Substitutions in a minibinder against a Bacillota phosphoesterase

The target is a phosphoesterase from Bacillota, possibly one domain of a larger protein.

Target sequence: MKKILIFSDTHGDINRCLDIIEKADSVSAIFHAGDYTGDAEDLESIYPNIPIYYVKGNNDYFSKAPSHMLVTIDGVKIFITHGHEQNVKYEYEFMTLRKAAEKYDPDLIIFGHTHIPYTDYKGKATLLNPGSIRYTGTYAEAEIENGKLKTKIIEV

Starting binder, 82 residues: GYLIKSILIYIVESQIRFLLKILRQINKKIKELKEKIAEDGDDGDDDDKKKEIKKLTKLAQIVTSRILMLLRILIKIKNYKW

The predicted pose of the binder on its target:
Amino acid sequence: MKKILIFSDTHGDINRCLDIIEKADSVSAIFHAGDYTGDAEDLESIYPNIPIYYVKGNNDYFSKAPSHMLVTIDGVKIFITHGHEQNVKYEYEFMTLRKAAEKYDPDLIIFGHTHIPYTDYKGKATLLNPGSIRYTGTYAEAEIENGKLKTKIIEV
Amino acid sequence: GYLIKSILIYIVESQIRFLLKILRQINKKIKELKEKIAEDGDDGDDDDKKKEIKKLTKLAQIVTSRILMLLRILIKIKNYKW
């Protein structure tokens, strides 16, 4: 079983992320959907042995991080992007985001930007926004075992 | 109370930011040394690089432990009173 922590839109507040990581029994990987990539880089500095996958948000103008990533963990294909380029604030069904991810045939689509925790199962892929530790006090966990995915959004 | 809390938060946060900068530089140097060991070339010099990696790794562990201690202190300060 692989435990995955998912953060987004931390906006300089890594302290609660660190508390969550320290209290977790084990963490196989961390995903950060942007705003700010500097926060993800700070986490990477503290935990160099945990894989940390992060993408640039709309406020990460000078970051060298990619705009999206595709990561496979135990057969589960994970697409992550911030969502600002896919108009996630203005689309109720997130069709631009789903279309951007479609060619990768993902099992999980992670996005941020809205600061609103959100999960749906309307398409093939689970669509997940962890919300913001700073603004909504939320993050997400994913558990992956034998190609099977479970997600939940957690309030801190 | 309120003023003392703000001063303590500022001091602790400043120390954390400083230590994170140092930690990033240590981890960067470790990465550079590992990349040089992985390159084709002179096999005889890799022992010095491996010794330096060990020293830097221990230093990184000390810095990380200090950062985590300061974060625990910061959380206690922020949650104290009102």

The target site comprises the helical residues Ile14, Asn15, Arg16, Leu18, Asp19, Glu22, Glu41, Asp42, Ser45 and Ile46, plus Tyr47 in a loop. All structures and effects on binding come from a prediction model, not from measurement. Each step is compared with the parent sequence, the best design so far. Substitutions always refer to the binder, and the starting design has no reliable pose.

Step 1. Glu13Phe ranks worse. An aromatic ring replaces an acid in helix 1, but neither version docks convincingly, so contacts cannot explain the drop.

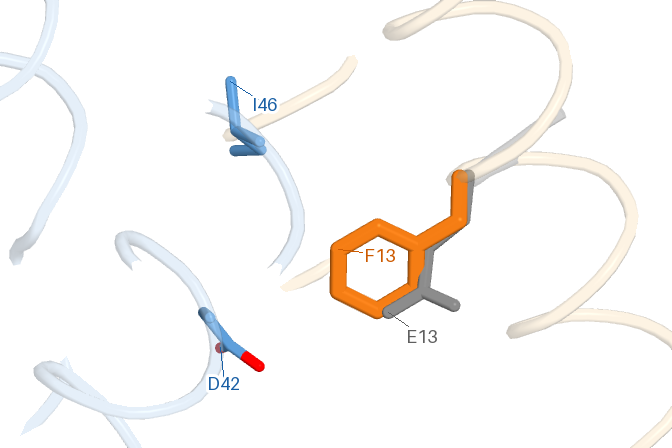
Glu13Phe near target Asp42 and Ile46, with the old binder laid onto the new pose, the old side chain gray, the new one orange and target residues blue. Here and below, any dashes link polar atoms that lie close in one sampled model; some don't hold up in repeat predictions, and the text doesn't count them.

Step 2. With Leu71Ala, predicted affinity increases greatly. A defined pose appears, in which Ala71 of helix 2 grazes target Asn15 and Leu18. Leucine was probably too bulky to let the helix settle against this surface. This variant becomes the parent sequence.

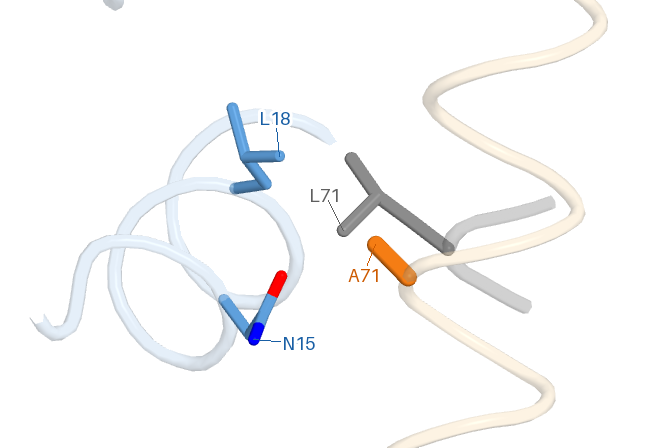
Leu71Ala with target Asn15 and Leu18.

Step 3. Leu20Val, Arg24Leu and Leu74Gly together rank far lower, and the pose becomes uncertain. In the parent sequence, Leu20 rests on target Asp42 and Ile46, Arg24 forms a salt bridge with Asp42, and Leu74 lies against Asn15. Lost packing, lost charge or glycine's weakening of the helix could each contribute.

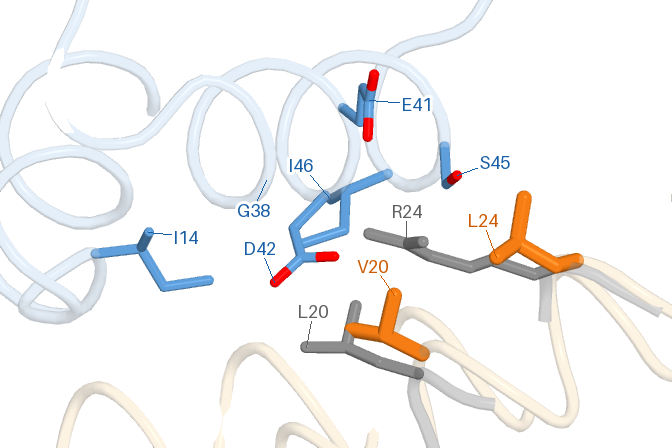
Leu20Val and Arg24Leu with target residues including Asp42 and Ile46.

Step 4. Asn27His, Leu68Glu and Ile75Val rank far worse, leaving no dependable pose. Asn27 had hydrogen bonded to the backbone of target Ser45, while Leu68 had covered Leu18 and Glu22, and Ile75 had met Asn15 and Asp19. Glutamate beside target Glu22 is a plausible source of repulsion, though its effect is not isolated.

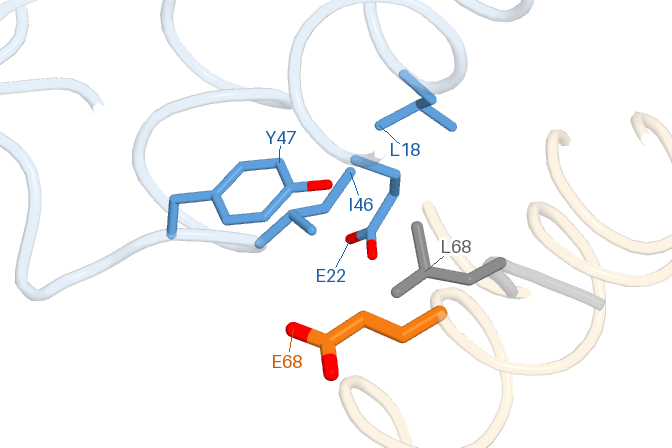
Leu68Glu with target Leu18, Glu22, Ile46 and Tyr47.

Step 5. For Arg17Phe, Arg24Gln, Ile67Thr and Leu74Ile, predicted affinity decreases sharply. Both arginines had paired with target Asp42, which neutral side chains cannot do through charge. Ile67, which had leaned on target Ile46, becomes smaller and more polar, and the side chain on Asn15 changes shape. The model no longer places the binder with confidence.

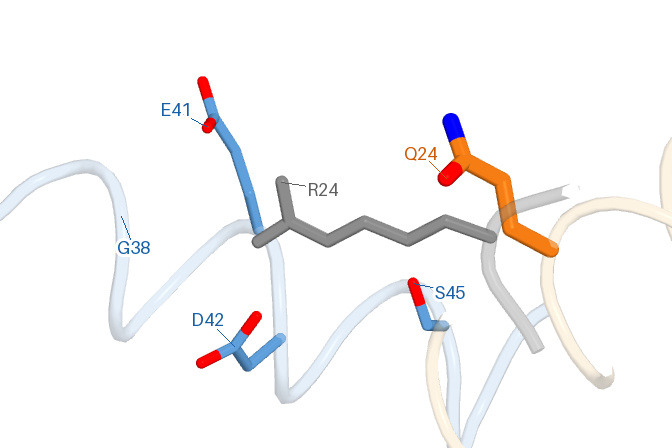
Arg24Gln with target Gly38, Glu41, Asp42 and Ser45.

Step 6. Leu20Thr, Leu23Ala, Arg24Lys and Lys78Gln rank much lower, again without a settled pose. Lysine preserves the charge at 24, and Lys78 had only brushed target Asn15. Shrinking both leucines, which together covered target Asp42, Ser45 and Ile46, seems the likelier cost.

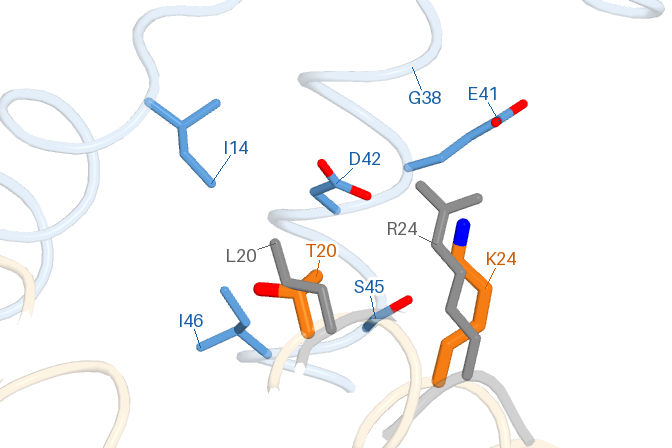
Arg24Lys and Leu20Thr with target residues including Asp42, Ser45 and Ile46.

Step 7. Ile16Lys, Leu20Ile and Thr64Val rank far higher. Lys16 lightly touches target Ile14 as well as Asn15, Ile20 keeps Asp42 but gives up Ile46, and Val64 grazes Ile46 as threonine did. Elsewhere, binder Ile75 gains packing on target Arg16, and binder Lys78 forms a salt bridge with target Asp13. Helix 2 may be better seated, but no single substitution can be credited. All three enter the parent sequence.

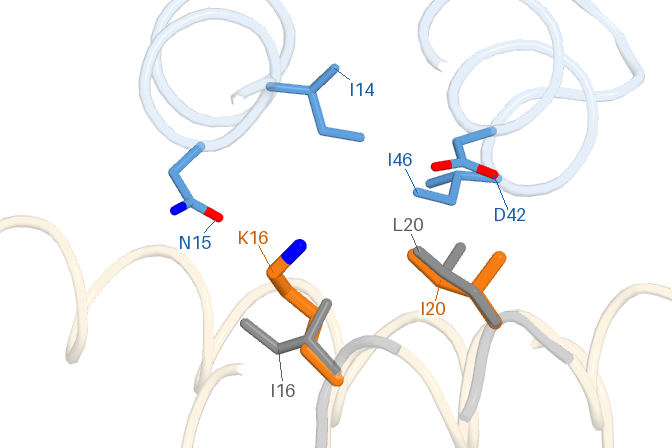
Leu20Ile and Ile16Lys with target Ile14, Asn15, Asp42 and Ile46.

Step 8. The set Ile20Val, Leu23Phe, Val64Ala and Ile75Arg ranks far worse. The binder adopts another pose: Val20 moves from target Asp42 to Ile14, Phe23 adds Asp42 to its Ser45 and Ile46 contacts, and Ala64 sits on Ile46. Arg75 leaves target Asn15, Arg16 and Asp19 for Glu22 and Lys23. A long cation may fit poorly where isoleucine lay against target Arg16.

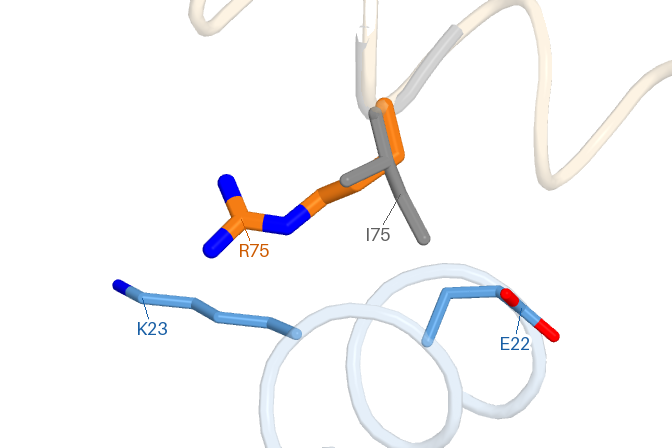
Ile75Arg with target Glu22 and Lys23, the old binder laid onto the new pose.

Step 9. Lys16His, Leu74Ile and Ile75Thr bring a large decrease in predicted affinity, and the docking becomes unreliable. All three positions had touched target Asn15. Threonine offers less nonpolar surface to Asn15, Arg16 and Asp19, while isoleucine at 74 branches closer to the backbone than leucine. Either could loosen the fit.

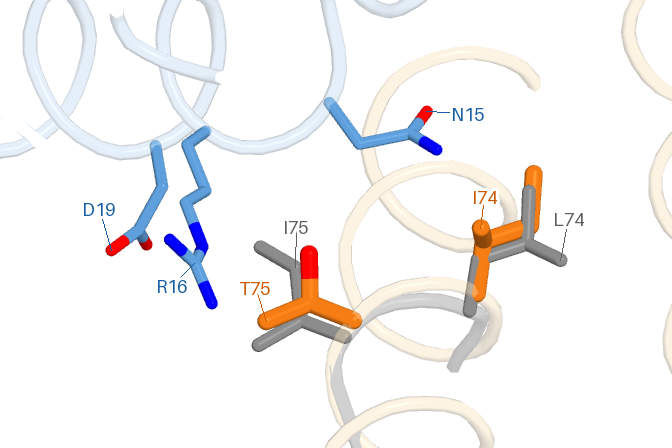
Ile75Thr and Leu74Ile with target Asn15, Arg16 and Asp19, the variant laid onto the parent's pose.

Step 10. Lys16Trp, Arg17His, Asn27His and Ile75Gln rank far lower, with no credible pose. A large ring arrives beside target Ile14 and Asn15, histidines replace the partners of Asp42 and the Ser45 backbone, and position 75 turns polar. These possible costs cannot be separated.

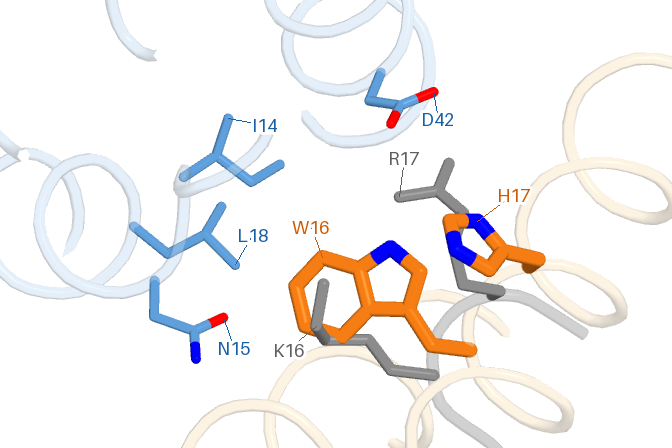
Lys16Trp and Arg17His with target Ile14, Asn15, Leu18 and Asp42.

Step 11. Arg17Lys leaves the ranking essentially unchanged. The shorter lysine loses the salt bridge to target Asp42 and finds no lasting partner, while binder Ile20 gains packing on target Ile46. Either this bridge is dispensable or the packing compensates. The parent sequence keeps Arg17.

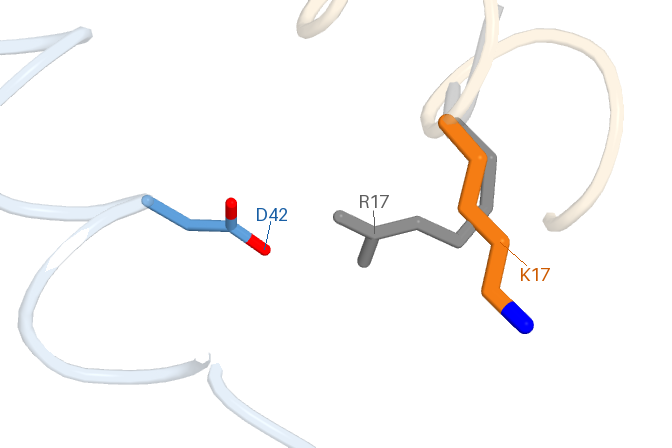
Arg17Lys with target Asp42.

Step 12. Leu23Phe alone ranks worse. The ring retains target Ile46 but trades Ser45 for Asp42, and the pose shifts. Binder Ile20 loses Asp42, Asn27 loses its bond to Ser45, and Leu68 leaves Leu18. Binder Lys16 gains a hydrogen bond to the target Asn15 backbone and a salt bridge to Asp19, but binder Glu13 also approaches that acid. The larger side chain apparently pushes the binder out of register.

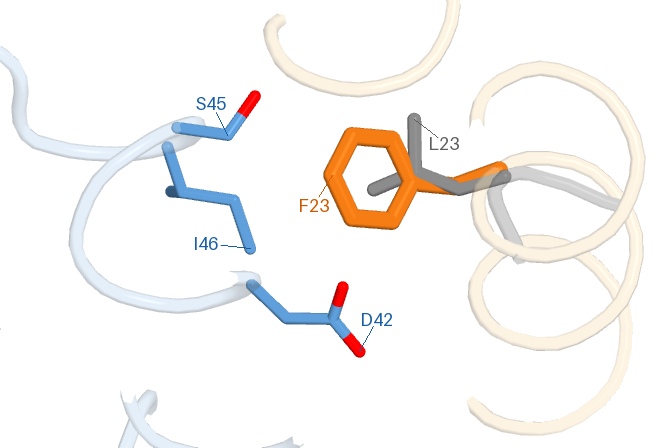
Leu23Phe with target Asp42, Ser45 and Ile46, the old binder laid onto the new pose.

Step 13. Predicted affinity decreases steeply with Arg17Glu, Arg24Phe and Arg72His. Arg72 had no stable target contact, but the other arginines had both bridged to target Asp42. Removing their charges and adding an acid nearby probably explains why the pose dissolves.

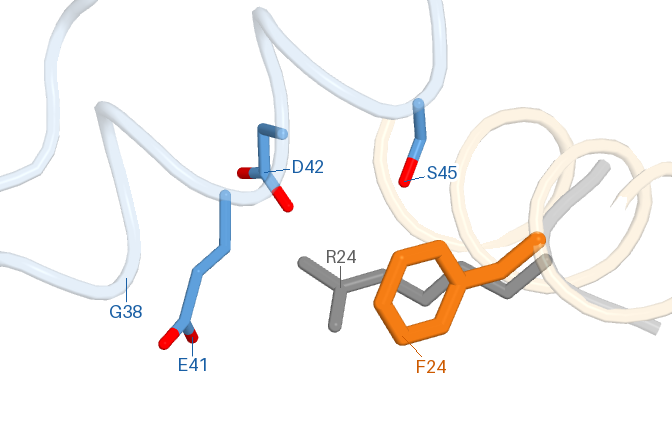
Arg24Phe with target Gly38, Glu41, Asp42 and Ser45, the variant laid onto the parent's pose.

Step 14. Leu68Asp ranks far worse. This one substitution is enough to lose the defined pose. Leucine had packed on target Leu18 and Glu22, whereas aspartate likely covers the former poorly and repels the latter, consistent with the glutamate variant in step 4.

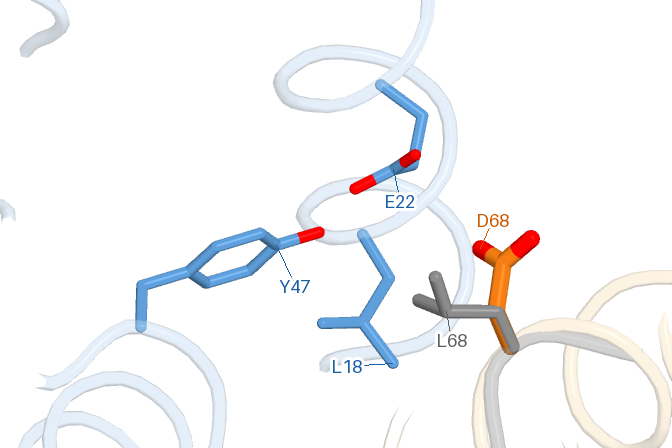
Leu68Asp with target Leu18, Glu22 and Tyr47, the variant laid onto the parent's pose.

Step 15. Arg17Ser, Val64Ala and Lys78Leu rank much worse. Ser17 and Leu78 make no persistent contacts, so the salt bridges to target Asp42 and Asp13 disappear, while Ala64 still skims Ile46. Since losing the first bridge was tolerated in step 11, losing the second, or both together, may matter more.

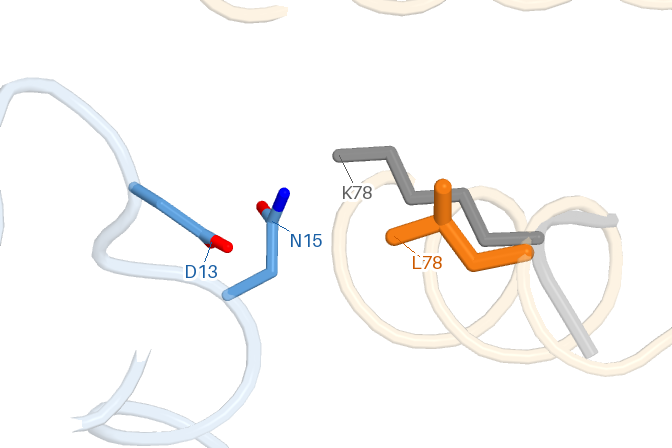
Lys78Leu with target Asp13 and Asn15.

Step 16. Leu23Met, Asn27Val, Leu68Tyr and Ala71Thr rank far lower, and no pose is well supported. Methionine reshapes the contact with target Ser45 and Ile46, and valine's side chain cannot hydrogen bond to Ser45. Tyr68 and Thr71 both add bulk over target Leu18, where step 2 suggests space is limited.

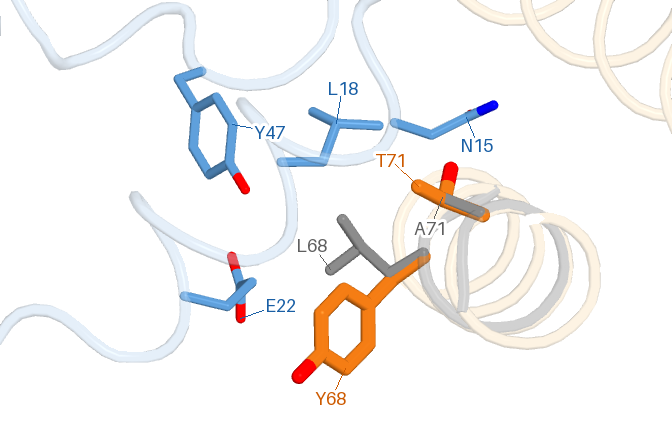
Leu68Tyr and Ala71Thr with target Asn15, Leu18, Glu22 and Tyr47, the variant laid onto the parent's pose.

Step 17. With Lys34Gln, Ile62Gly, Arg66Glu and Met69Arg, predicted affinity stays about level. None of these positions holds a target contact before or after, which probably explains why such drastic chemical changes are tolerated. They are not carried forward.

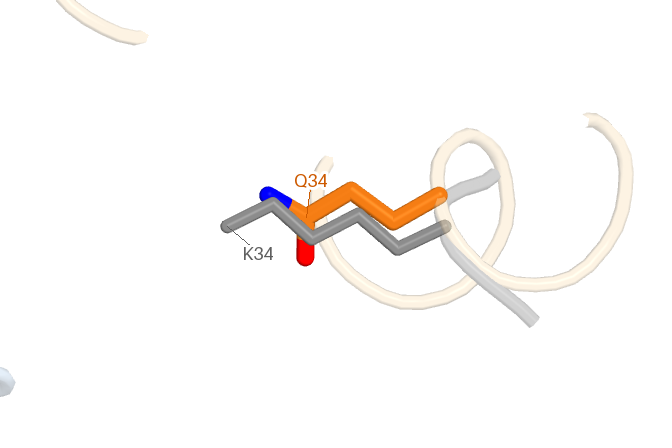
Lys34Gln, with no target residue close enough to be drawn.

Step 18. Ile20Leu, Asn27Ala and Ala71Ile rank far worse. Leu20 regains target Ile46, but Ala27 only brushes Ser45, without the hydrogen bond. Ile71 keeps target Leu18 and loses Asn15. Binder Leu68 also comes off Leu18, and Leu74 and Ile75 come off Asn15, as though the bulkier residue at 71 props helix 2 away.

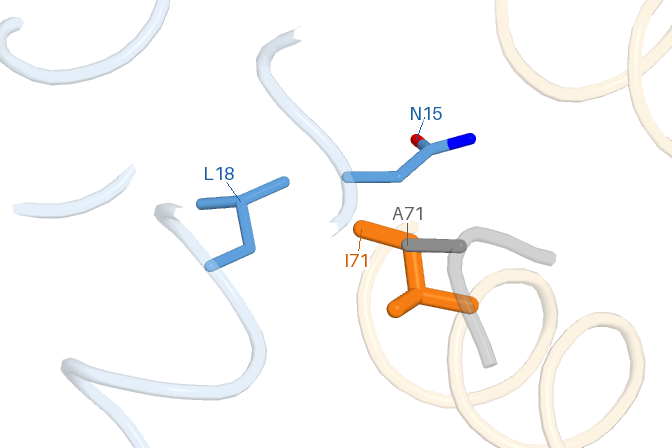
Ala71Ile with target Asn15 and Leu18.

Step 19. Ile9Thr, Arg24Lys, Asp45Pro and Lys78Asp rank better. Binder Thr9 and Pro45, like their predecessors, have no regular target partner. Lys24 keeps the salt bridge to target Asp42 and adds packing on Asp42 and Ser45. Asp78 bridges to target Arg16 where lysine had bridged to Asp13, and binder Asn79 gains a hydrogen bond to Arg16. These contacts plausibly account for the gain, though none is tested alone. All four substitutions are kept.

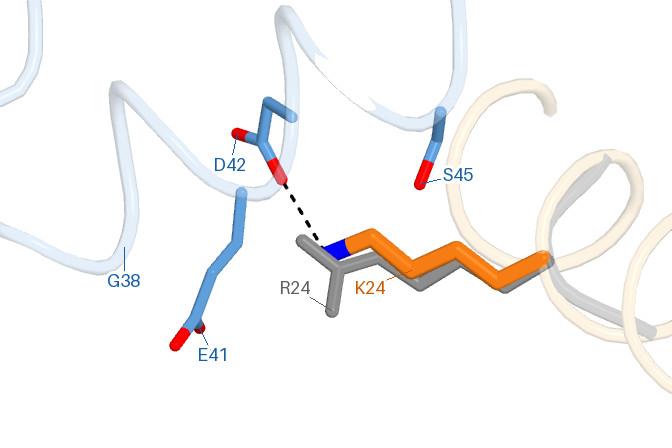
Arg24Lys with target Gly38, Glu41, Asp42 and Ser45.

The step 19 design is the best overall, combining the substitutions of steps 2, 7 and 19. It ranks far higher than the start and has a confidently predicted interface.

Final sequence: GYLIKSILTYIVESQKRFLIKILKQINKKIKELKEKIAEDGDDGPDDDKKKEIKKLTKLAQIVVSRILMLARILIKIDNYKW

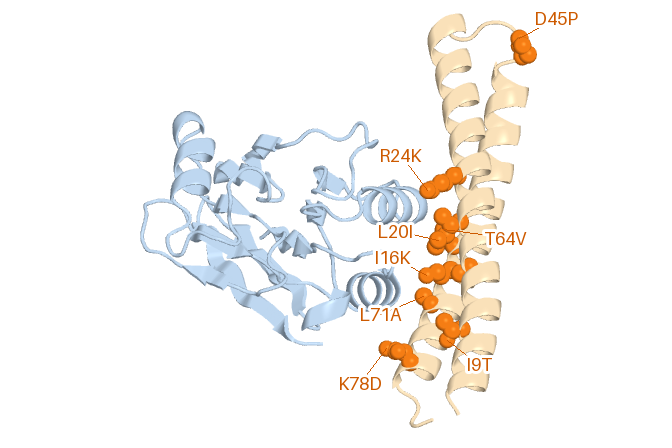
The whole final complex, with the target pale blue, the binder pale orange and side chains that differ from the start as orange spheres.

For this target, the predictions favor two helices with closely fitted aliphatic side chains and polar partners around them. On binder helix 2, the clearest preferences are a small residue at 71, alanine against target Asn15 and Leu18, and leucine at 68 over Leu18 and Glu22. Binder Leu74 and Ile75 cover target Asn15, with Ile75 extending to Arg16 and Asp19, and Val64 rests on Ile46. Both favored designs with a salt bridge at 78 use a charged residue there: lysine toward target Asp13 or, in the best design, aspartate toward Arg16, joined by binder Asn79.

On helix 1, the predictions favor leucine at 23 on target Ser45 and Ile46, with isoleucine at 20 and a positive charge at 24 against Asp42. Binder Asn27 bonds to the target Ser45 backbone and binder Lys16 to Asn15, while the Arg17 salt bridge appears less critical. The preferences at 16, 20, 24, 27, 64, 74, 75 and 78 rest on combined substitutions and are less certain. The choices to avoid are bulk at 71, an acid at 68, phenylalanine at 23 and, more tentatively, removing both positive charges beside target Asp42.